# Single-residue variants of a minibinder against Ectocarpus Enhancer of rudimentary homolog

A loop arginine, with its long, positively charged side chain, stood out among the strands at the binding site on Enhancer of rudimentary homolog from Ectocarpus. A 94-residue minibinder was modelled across these strands and the neighbouring helices. All structures and binding effects described here were computed, and none is an experimental finding.

Target sequence: MGYHTILLVQRDSVNSRMYYDLPSTSQAMERVVKMYEARLKEVNPRQVHITYDITDLYGFIDELGDLSALVANTDTGMYTPHGKAWIKEYLFKYFQQQAET

Starting binder sequence: SRAERLASLDPDVQDLIRWFSSPVPVDREPPDLGIRIEDRKVSRNPDGSLRVRLRAVPLTPEEIARLPPFRGPNGLRIRIDLATGLVRVYDADQ

Predicted starting complex, target first:
């Protein structure tokens, strides 16, 4: 189950800072994945089928100037902040579940 | 000191403080996410790592119209509880 999550992203310079307000953590993590996949499509627009290893996604995350997830705690109405390391771990588990089904 | 108190916080909280302490001159439009991701499949490589395969197709005009609005970080204000490292989030115009 995902909690309301605010995703803070800086791709390169501080002028590229943005946030996304998403109803669940899984939707926030899906936004991170989609950013990378859209980048891959942009680089190779003729290819309908795209393939990558999760370590390539980690490289994309590492090259972001900043990336943070603020995950809501429904008991307190406050948010727990998480950085790139937590997000990578979440994404590994997220994809691992899909591979096992 | 303030420096000592900041250094004792969870590293993720320290990063968040630095984010909101930096000047942000202008909000920018989000990256172009003008595609829909379909048929994402995940498999394991022989070394145990994960491989992702997908189809990327253009968004329809209806899907583009439903994209969430861009929100730069200047639209947020935060308060950090230094005892717990938890964060309260507010709209900037509250």

Each variant carried one edit to the binder and was compared with the current lead, the best design up to that point, beginning with the starting binder.

## p.Ile35Thr

With p.Ile35Thr, predicted binding fell below that of the current lead, which was kept. Ile35, in the binder's first strand, had rested against Ala38 and Lys41 of a target helix, whereas threonine only grazed Lys41. The smaller, more polar side chain probably covered this surface less well.

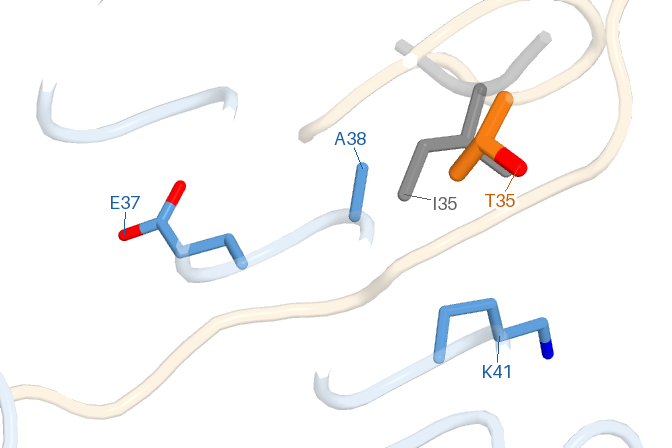
The p.Ile35Thr edit beside target Glu37, Ala38 and Lys41, with the old side chain in gray, the new one in orange and target residues in blue, as in all close-ups. The close-ups each come from a single predicted structure, whose polar contacts are dashed; only those that persist from model to model count as bonds in the text.

## p.Phe20Gln

Applied to this binder, p.Phe20Gln yielded a tighter predicted binder and was carried forward. Phe20, in the second helix, had touched target Leu8, while glutamine made no lasting contact. Nearby, binder Arg18 gained a salt bridge to target Asp66 and took over from binder Trp19 a backbone hydrogen bond to target Arg17, despite approaching that like charge. The benefit may therefore have come from a resettling of the helix.

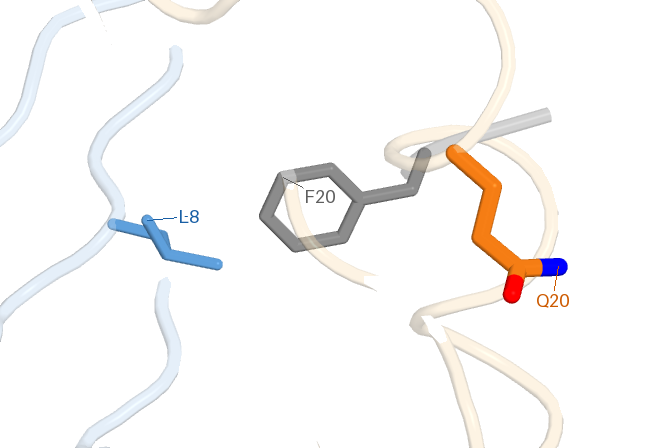
The p.Phe20Gln edit beside target Leu8.

## p.Ile37Val

The binder with p.Ile37Val was predicted to underperform the current lead and was set aside. Both side chains at this first-strand position lay against target Lys34, so direct contact did not explain the result. Binder Asp32 lost its salt bridge and backbone hydrogen bond to that lysine, hinting that the shorter side chain unsettled the preceding loop.

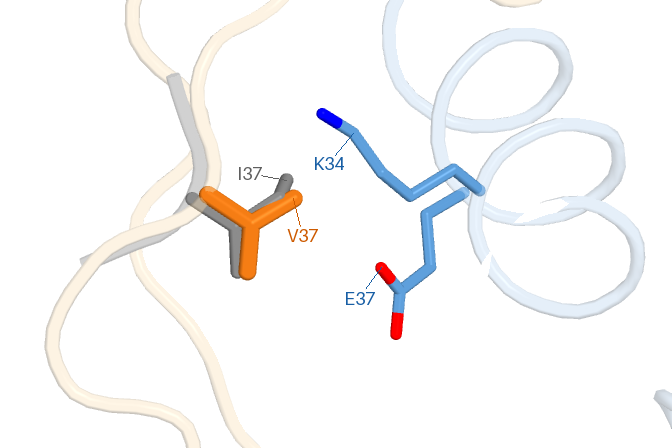
The p.Ile37Val edit beside target Lys34 and Glu37.

## p.Arg55His

For p.Arg55His, the predicted standing was about level with the current lead, which stayed in place. Histidine in the third strand met target Val48 and His49 just as arginine had, although binder Ala56 lost its backbone pairing with Val48. This contact apparently did not require arginine's length or charge.

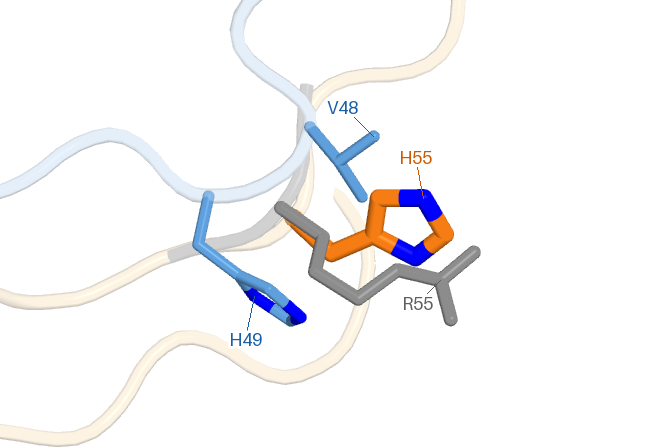
The p.Arg55His edit beside target Val48 and His49.

## p.Asp27Leu

Introducing p.Asp27Leu gave predicted binding roughly equivalent to that of the current lead, and the edit was not adopted. Asp27, in a binder loop, had contacted target Tyr20, paired with the Tyr19 backbone and formed a salt bridge with Arg31. Leucine gave up both polar links and lay against target Met18 and Tyr20. Nonpolar contact may have offset the loss.

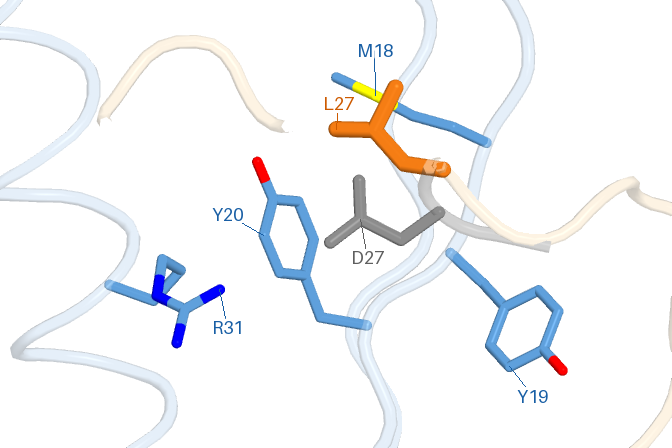
The p.Asp27Leu edit beside target Met18, Tyr19, Tyr20 and Arg31.

## p.Leu86Glu

The binder with p.Leu86Glu was predicted to outbind the current lead and replaced it. Leu86, in the fifth strand, had touched target Thr76, Met78, Tyr79 and Thr80, of which glutamate retained only Met78. Elsewhere, binder Asp12, Leu16 and Asp27 gained contact with target Pro81, Leu70 and Met18, respectively. Glutamate may have suited the threonine-lined edge and let the binder seat better, though its own contacts did not account for the gain.

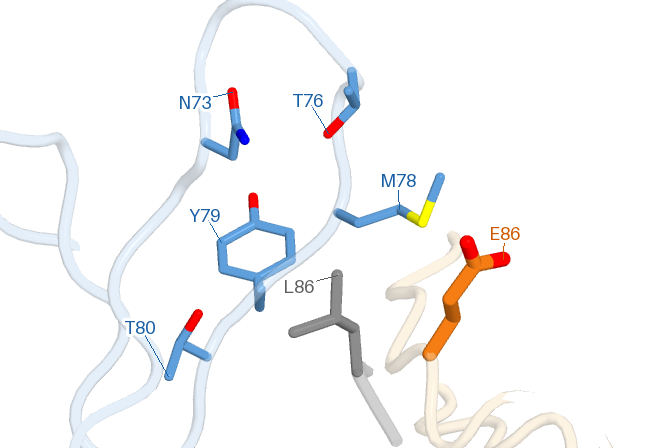
The p.Leu86Glu edit beside target Asn73, Thr76, Met78, Tyr79 and Thr80.

## p.Trp19Phe

With p.Trp19Phe, predicted binding dropped far below that of the current lead, and the variant was discarded. Trp19, in the second helix, had spanned target Leu8, Val9, Gln10, Arg17 and Asp66, hydrogen-bonding to the aspartate. Phenylalanine gained a backbone bond to Arg17 but no longer reached Val9 or Gln10, and it had no ring nitrogen to bond with Asp66. Binder Arg18 also lost its salt bridge to Asp66. An aromatic ring alone appeared insufficient.

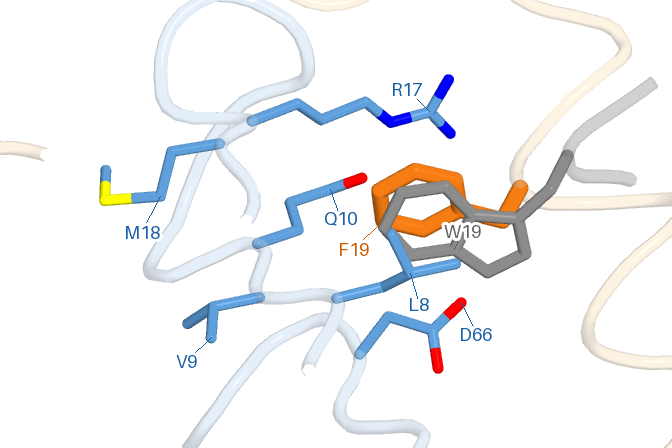
The p.Trp19Phe edit beside target Leu8, Val9, Gln10, Arg17 and Asp66.

## p.Glu29Asn

Applied to the current lead, p.Glu29Asn yielded a looser predicted binder and was not retained. Glu29, in a loop, had no persistent partner on the target. Asparagine added a hydrogen bond to the backbone of target Asp21, while binder Asp27 lost contact with target Met18. The new bond may have come at the expense of the loop's fit.

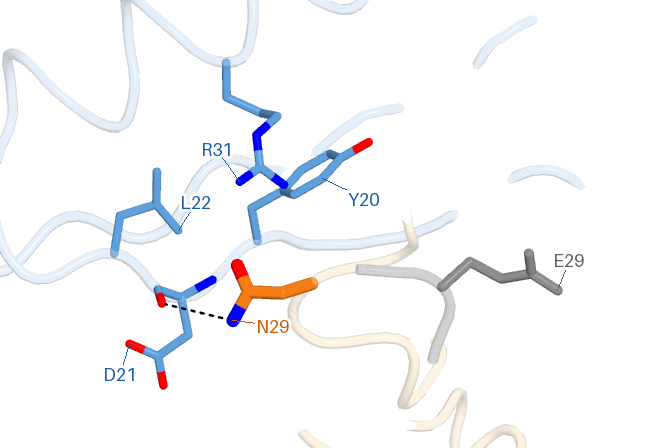
The p.Glu29Asn edit near target Tyr20, Asp21, Leu22 and Arg31, with the old binder superposed on the new pose.

## p.Leu16Arg

The binder with p.Leu16Arg was predicted to bind less well than the current lead, which was kept. Leu16, in the second helix, had nestled against target Leu70 and Pro81, but arginine reached only Pro81. A charged side chain probably suited this nonpolar patch poorly, and new hydrogen bonds from binder Glu86 to target Asn73, Thr76 and Thr80 did not compensate.

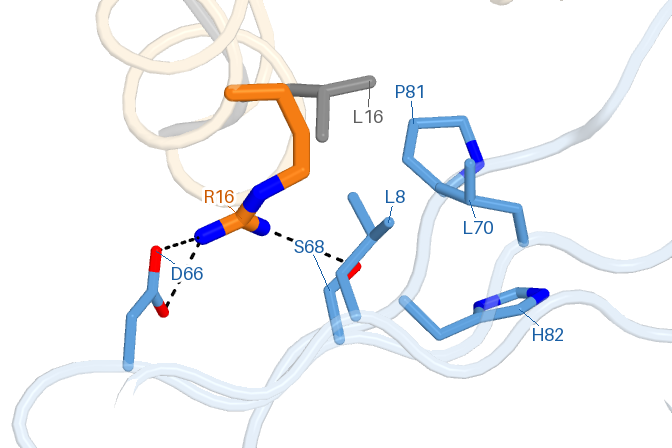
The p.Leu16Arg edit beside target Leu8, Asp66, Leu70 and Pro81.

## p.Trp19His

For p.Trp19His, the predicted standing was far below the current lead, so tryptophan remained. Histidine touched target Asp66 and made a backbone bond to Arg17, but lost Leu8, Val9, Gln10 and the hydrogen bond to Asp66. Binder Leu16 also parted from target Leu70 and Pro81. Together with the phenylalanine result, this suggested that the helix relied on the full indole ring for both reach and hydrogen bonding.

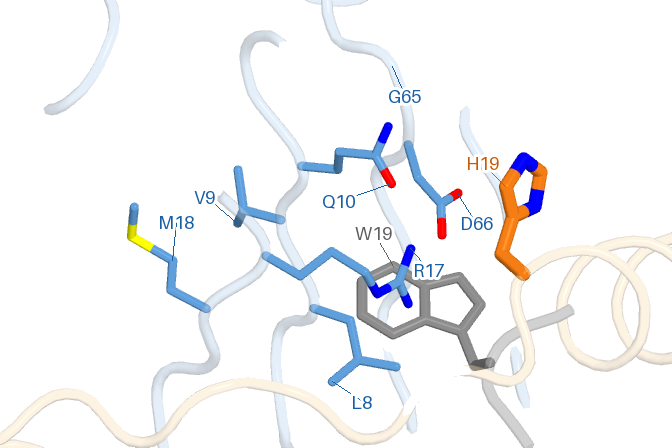
The p.Trp19His edit beside target Leu8, Val9, Gln10, Arg17 and Asp66.

## p.Leu50Ala

Introducing p.Leu50Ala weakened predicted binding relative to the current lead, and the edit was dropped. Leu50, in the third strand, had sat among target Ile54, Phe92, Phe95 and Gln96. Alanine preserved backbone pairing and contact with Ile54 but fell short of the others, probably leaving a largely hydrophobic pocket underfilled.

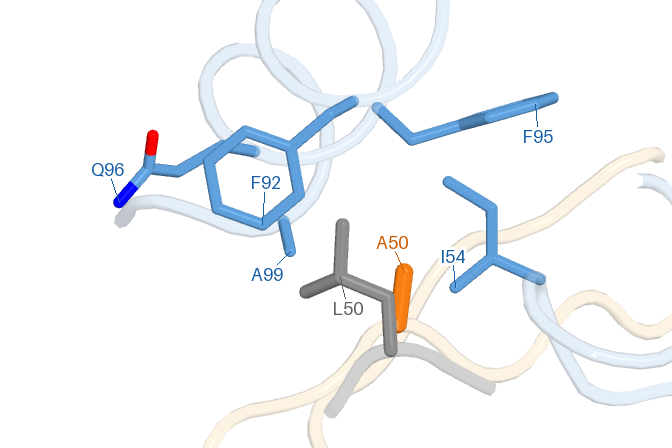
The p.Leu50Ala edit beside target Ile54, Phe92, Phe95 and Gln96.

## p.Pro25Asp

The binder with p.Pro25Asp was predicted to underperform the current lead and was not taken further. Pro25, in a loop, had leaned on target Arg17 and paired with the Tyr19 backbone. Aspartate held neither contact and formed no salt bridge with the arginine. Proline's rigid ring may have kept the loop in register.

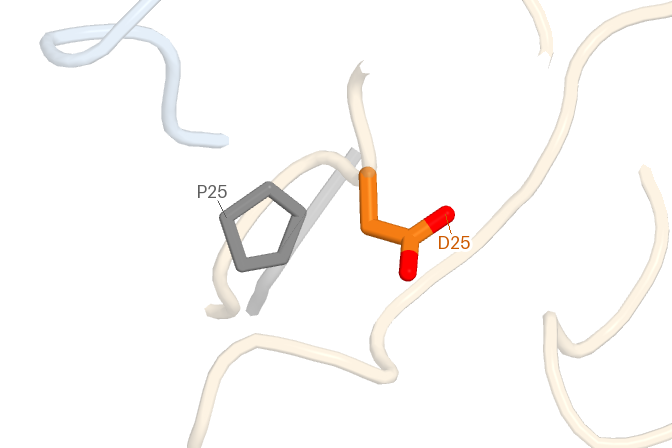
The p.Pro25Asp edit, with the old binder superposed on the new pose and no target residue near enough to be drawn.

## p.Asp27Met

With p.Asp27Met, predicted binding fell short of the current lead, which remained unchanged. Methionine preserved the loop's contacts with target Met18 and Tyr20 and its backbone bond to Tyr19, but lost the salt bridge to Arg31. Leucine had lost that bridge without a clear penalty, though in an earlier lead where touching Met18 was a gain. Aspartate now already reached Met18, so methionine may have offered nothing in exchange.

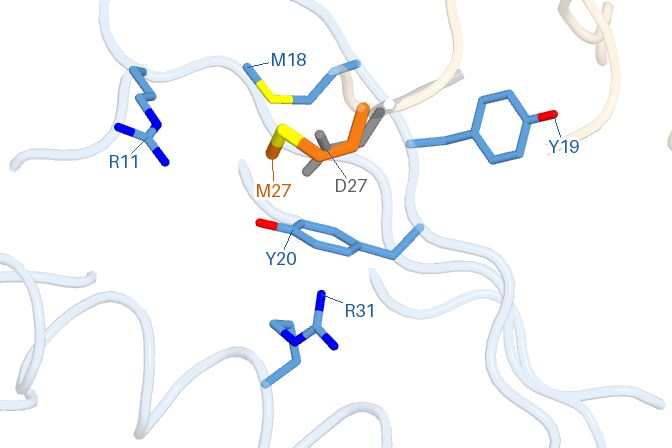
The p.Asp27Met edit beside target Met18, Tyr19, Tyr20 and Arg31.

## p.Ser43Phe

Applied to this binder, p.Ser43Phe yielded predicted binding about equal to that of the current lead and was not carried forward. Ser43, in the second strand, had no stable contact with the target, and phenylalanine only brushed target Glu100. The ring apparently found little surface to bury.

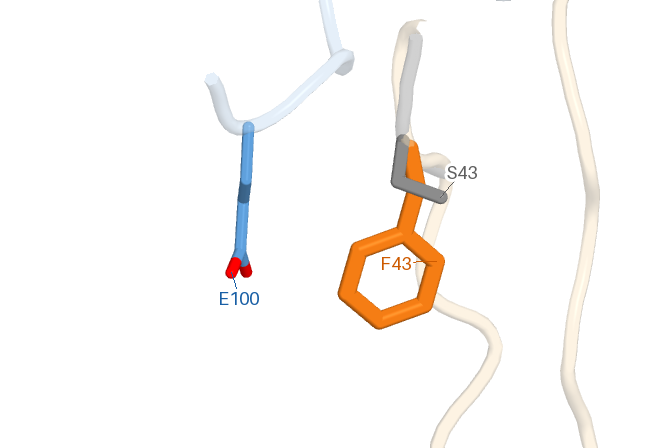
The p.Ser43Phe edit beside target Glu100.

## p.Asp12Ile

The binder with p.Asp12Ile was predicted to be weaker than the current lead and was set aside. Isoleucine in the second helix touched target Pro81 and His82, as aspartate had. However, binder Val13 lost target Pro81, binder Leu16 lost target Leu70, and binder Arg18 lost its salt bridge to target Asp66. The branched, nonpolar side chain may have shifted the helix.

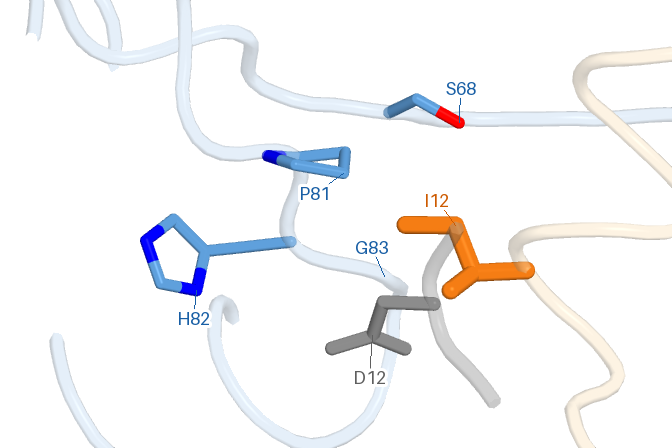
The p.Asp12Ile edit beside target Ser68, Pro81, His82 and Gly83.

## p.Asp12Ser

For p.Asp12Ser, the predicted standing was below the current lead, so aspartate remained. Serine touched target Pro81 but no longer reached His82. Since isoleucine had reached both and still fared worse, contact alone seemed insufficient. Both replacements removed a negative charge that may have suited the neighbouring histidine.

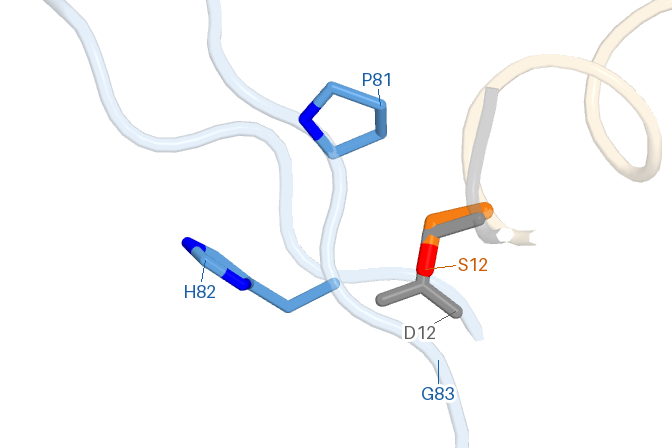
The p.Asp12Ser edit beside target Pro81, His82 and Gly83.

## p.Ile35Asp

Introducing p.Ile35Asp yielded a far looser predicted binder than the current lead, and the edit was dropped. Aspartate formed a salt bridge with target Lys41 but, like threonine, lost Ala38. Backbone bonds from binder Ala56 to target Lys41 and from binder Asp27 to target Tyr19 also disappeared. Nonpolar cover of the helix appeared to matter more than pairing with the lysine's charge.

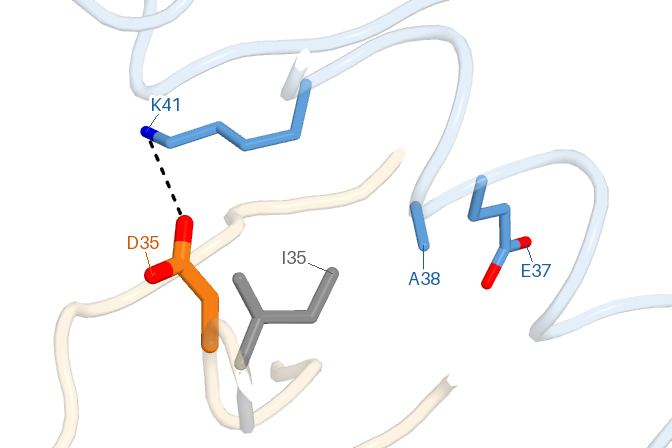
The p.Ile35Asp edit beside target Glu37, Ala38 and Lys41.

## p.Val87Asn

The binder with p.Val87Asn was predicted to underperform the current lead by a wide margin and was discarded. Val87, in the fifth strand, had paired backbone to backbone with target Tyr79 and lain against Tyr79 and Pro81. Asparagine still touched Tyr79 and hydrogen-bonded to its backbone, but lost the strand pairing and Pro81. Valine's nonpolar, strand-favouring branch probably supported both.

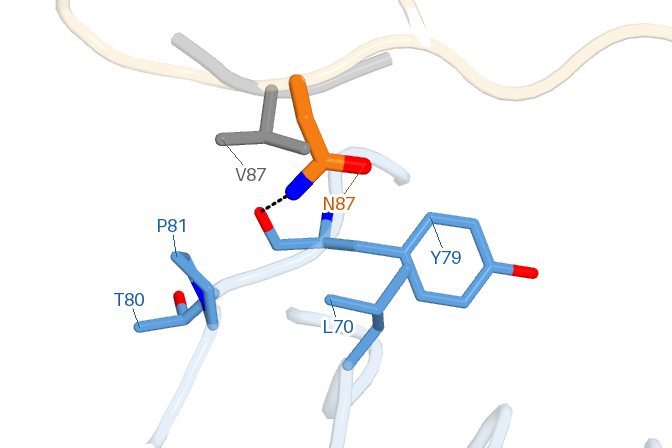
The p.Val87Asn edit beside target Leu70, Tyr79, Thr80 and Pro81.

## The final design and the target's preferences

The best design carried p.Phe20Gln and p.Leu86Glu. It was predicted to bind far better than the starting binder, with a confidently modelled interface.

Final binder sequence: SRAERLASLDPDVQDLIRWQSSPVPVDREPPDLGIRIEDRKVSRNPDGSLRVRLRAVPLTPEEIARLPPFRGPNGLRIRIDLATGEVRVYDADQ

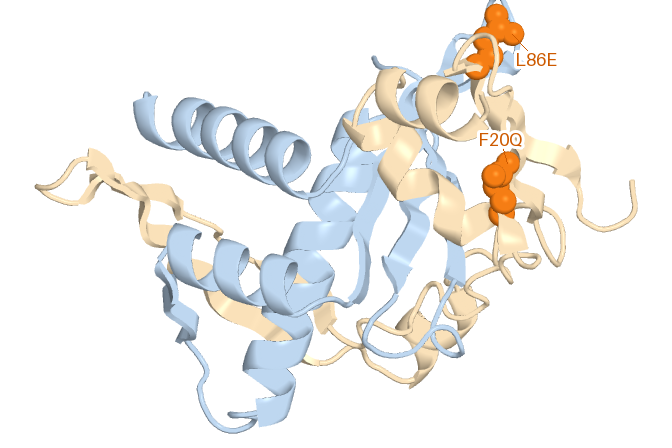
The whole final complex, with the target in pale blue, the binder in pale orange and side chains that differ from the start as orange spheres.

The predictions most strongly favored tryptophan at binder position 19, spanning target Leu8 to Gln10 and bonding to Asp66; isoleucine at 35, over target Ala38 and Lys41; and valine at 87, paired with target Tyr79. They also favored leucine at 16 against target Leu70 and Pro81, leucine at 50 against target Phe92 and Phe95, and isoleucine over valine at 37. Binder Val52 and Leu54 continued the strand pairing with the target but were never varied.

Around these anchors, the predictions favored aspartate at binder position 12, proline at 25 and glutamate at 29, with glutamine and glutamate preferred to the original hydrophobic residues at 20 and 86. Position 27 did as well with aspartate as with anything tried, while 43 and 55 tolerated their replacements. The changes the predictions argued against were shrinking an anchor, placing polar or charged groups on the nonpolar patches, and gaining a hydrogen bond or salt bridge at the cost of close fit or backbone pairing.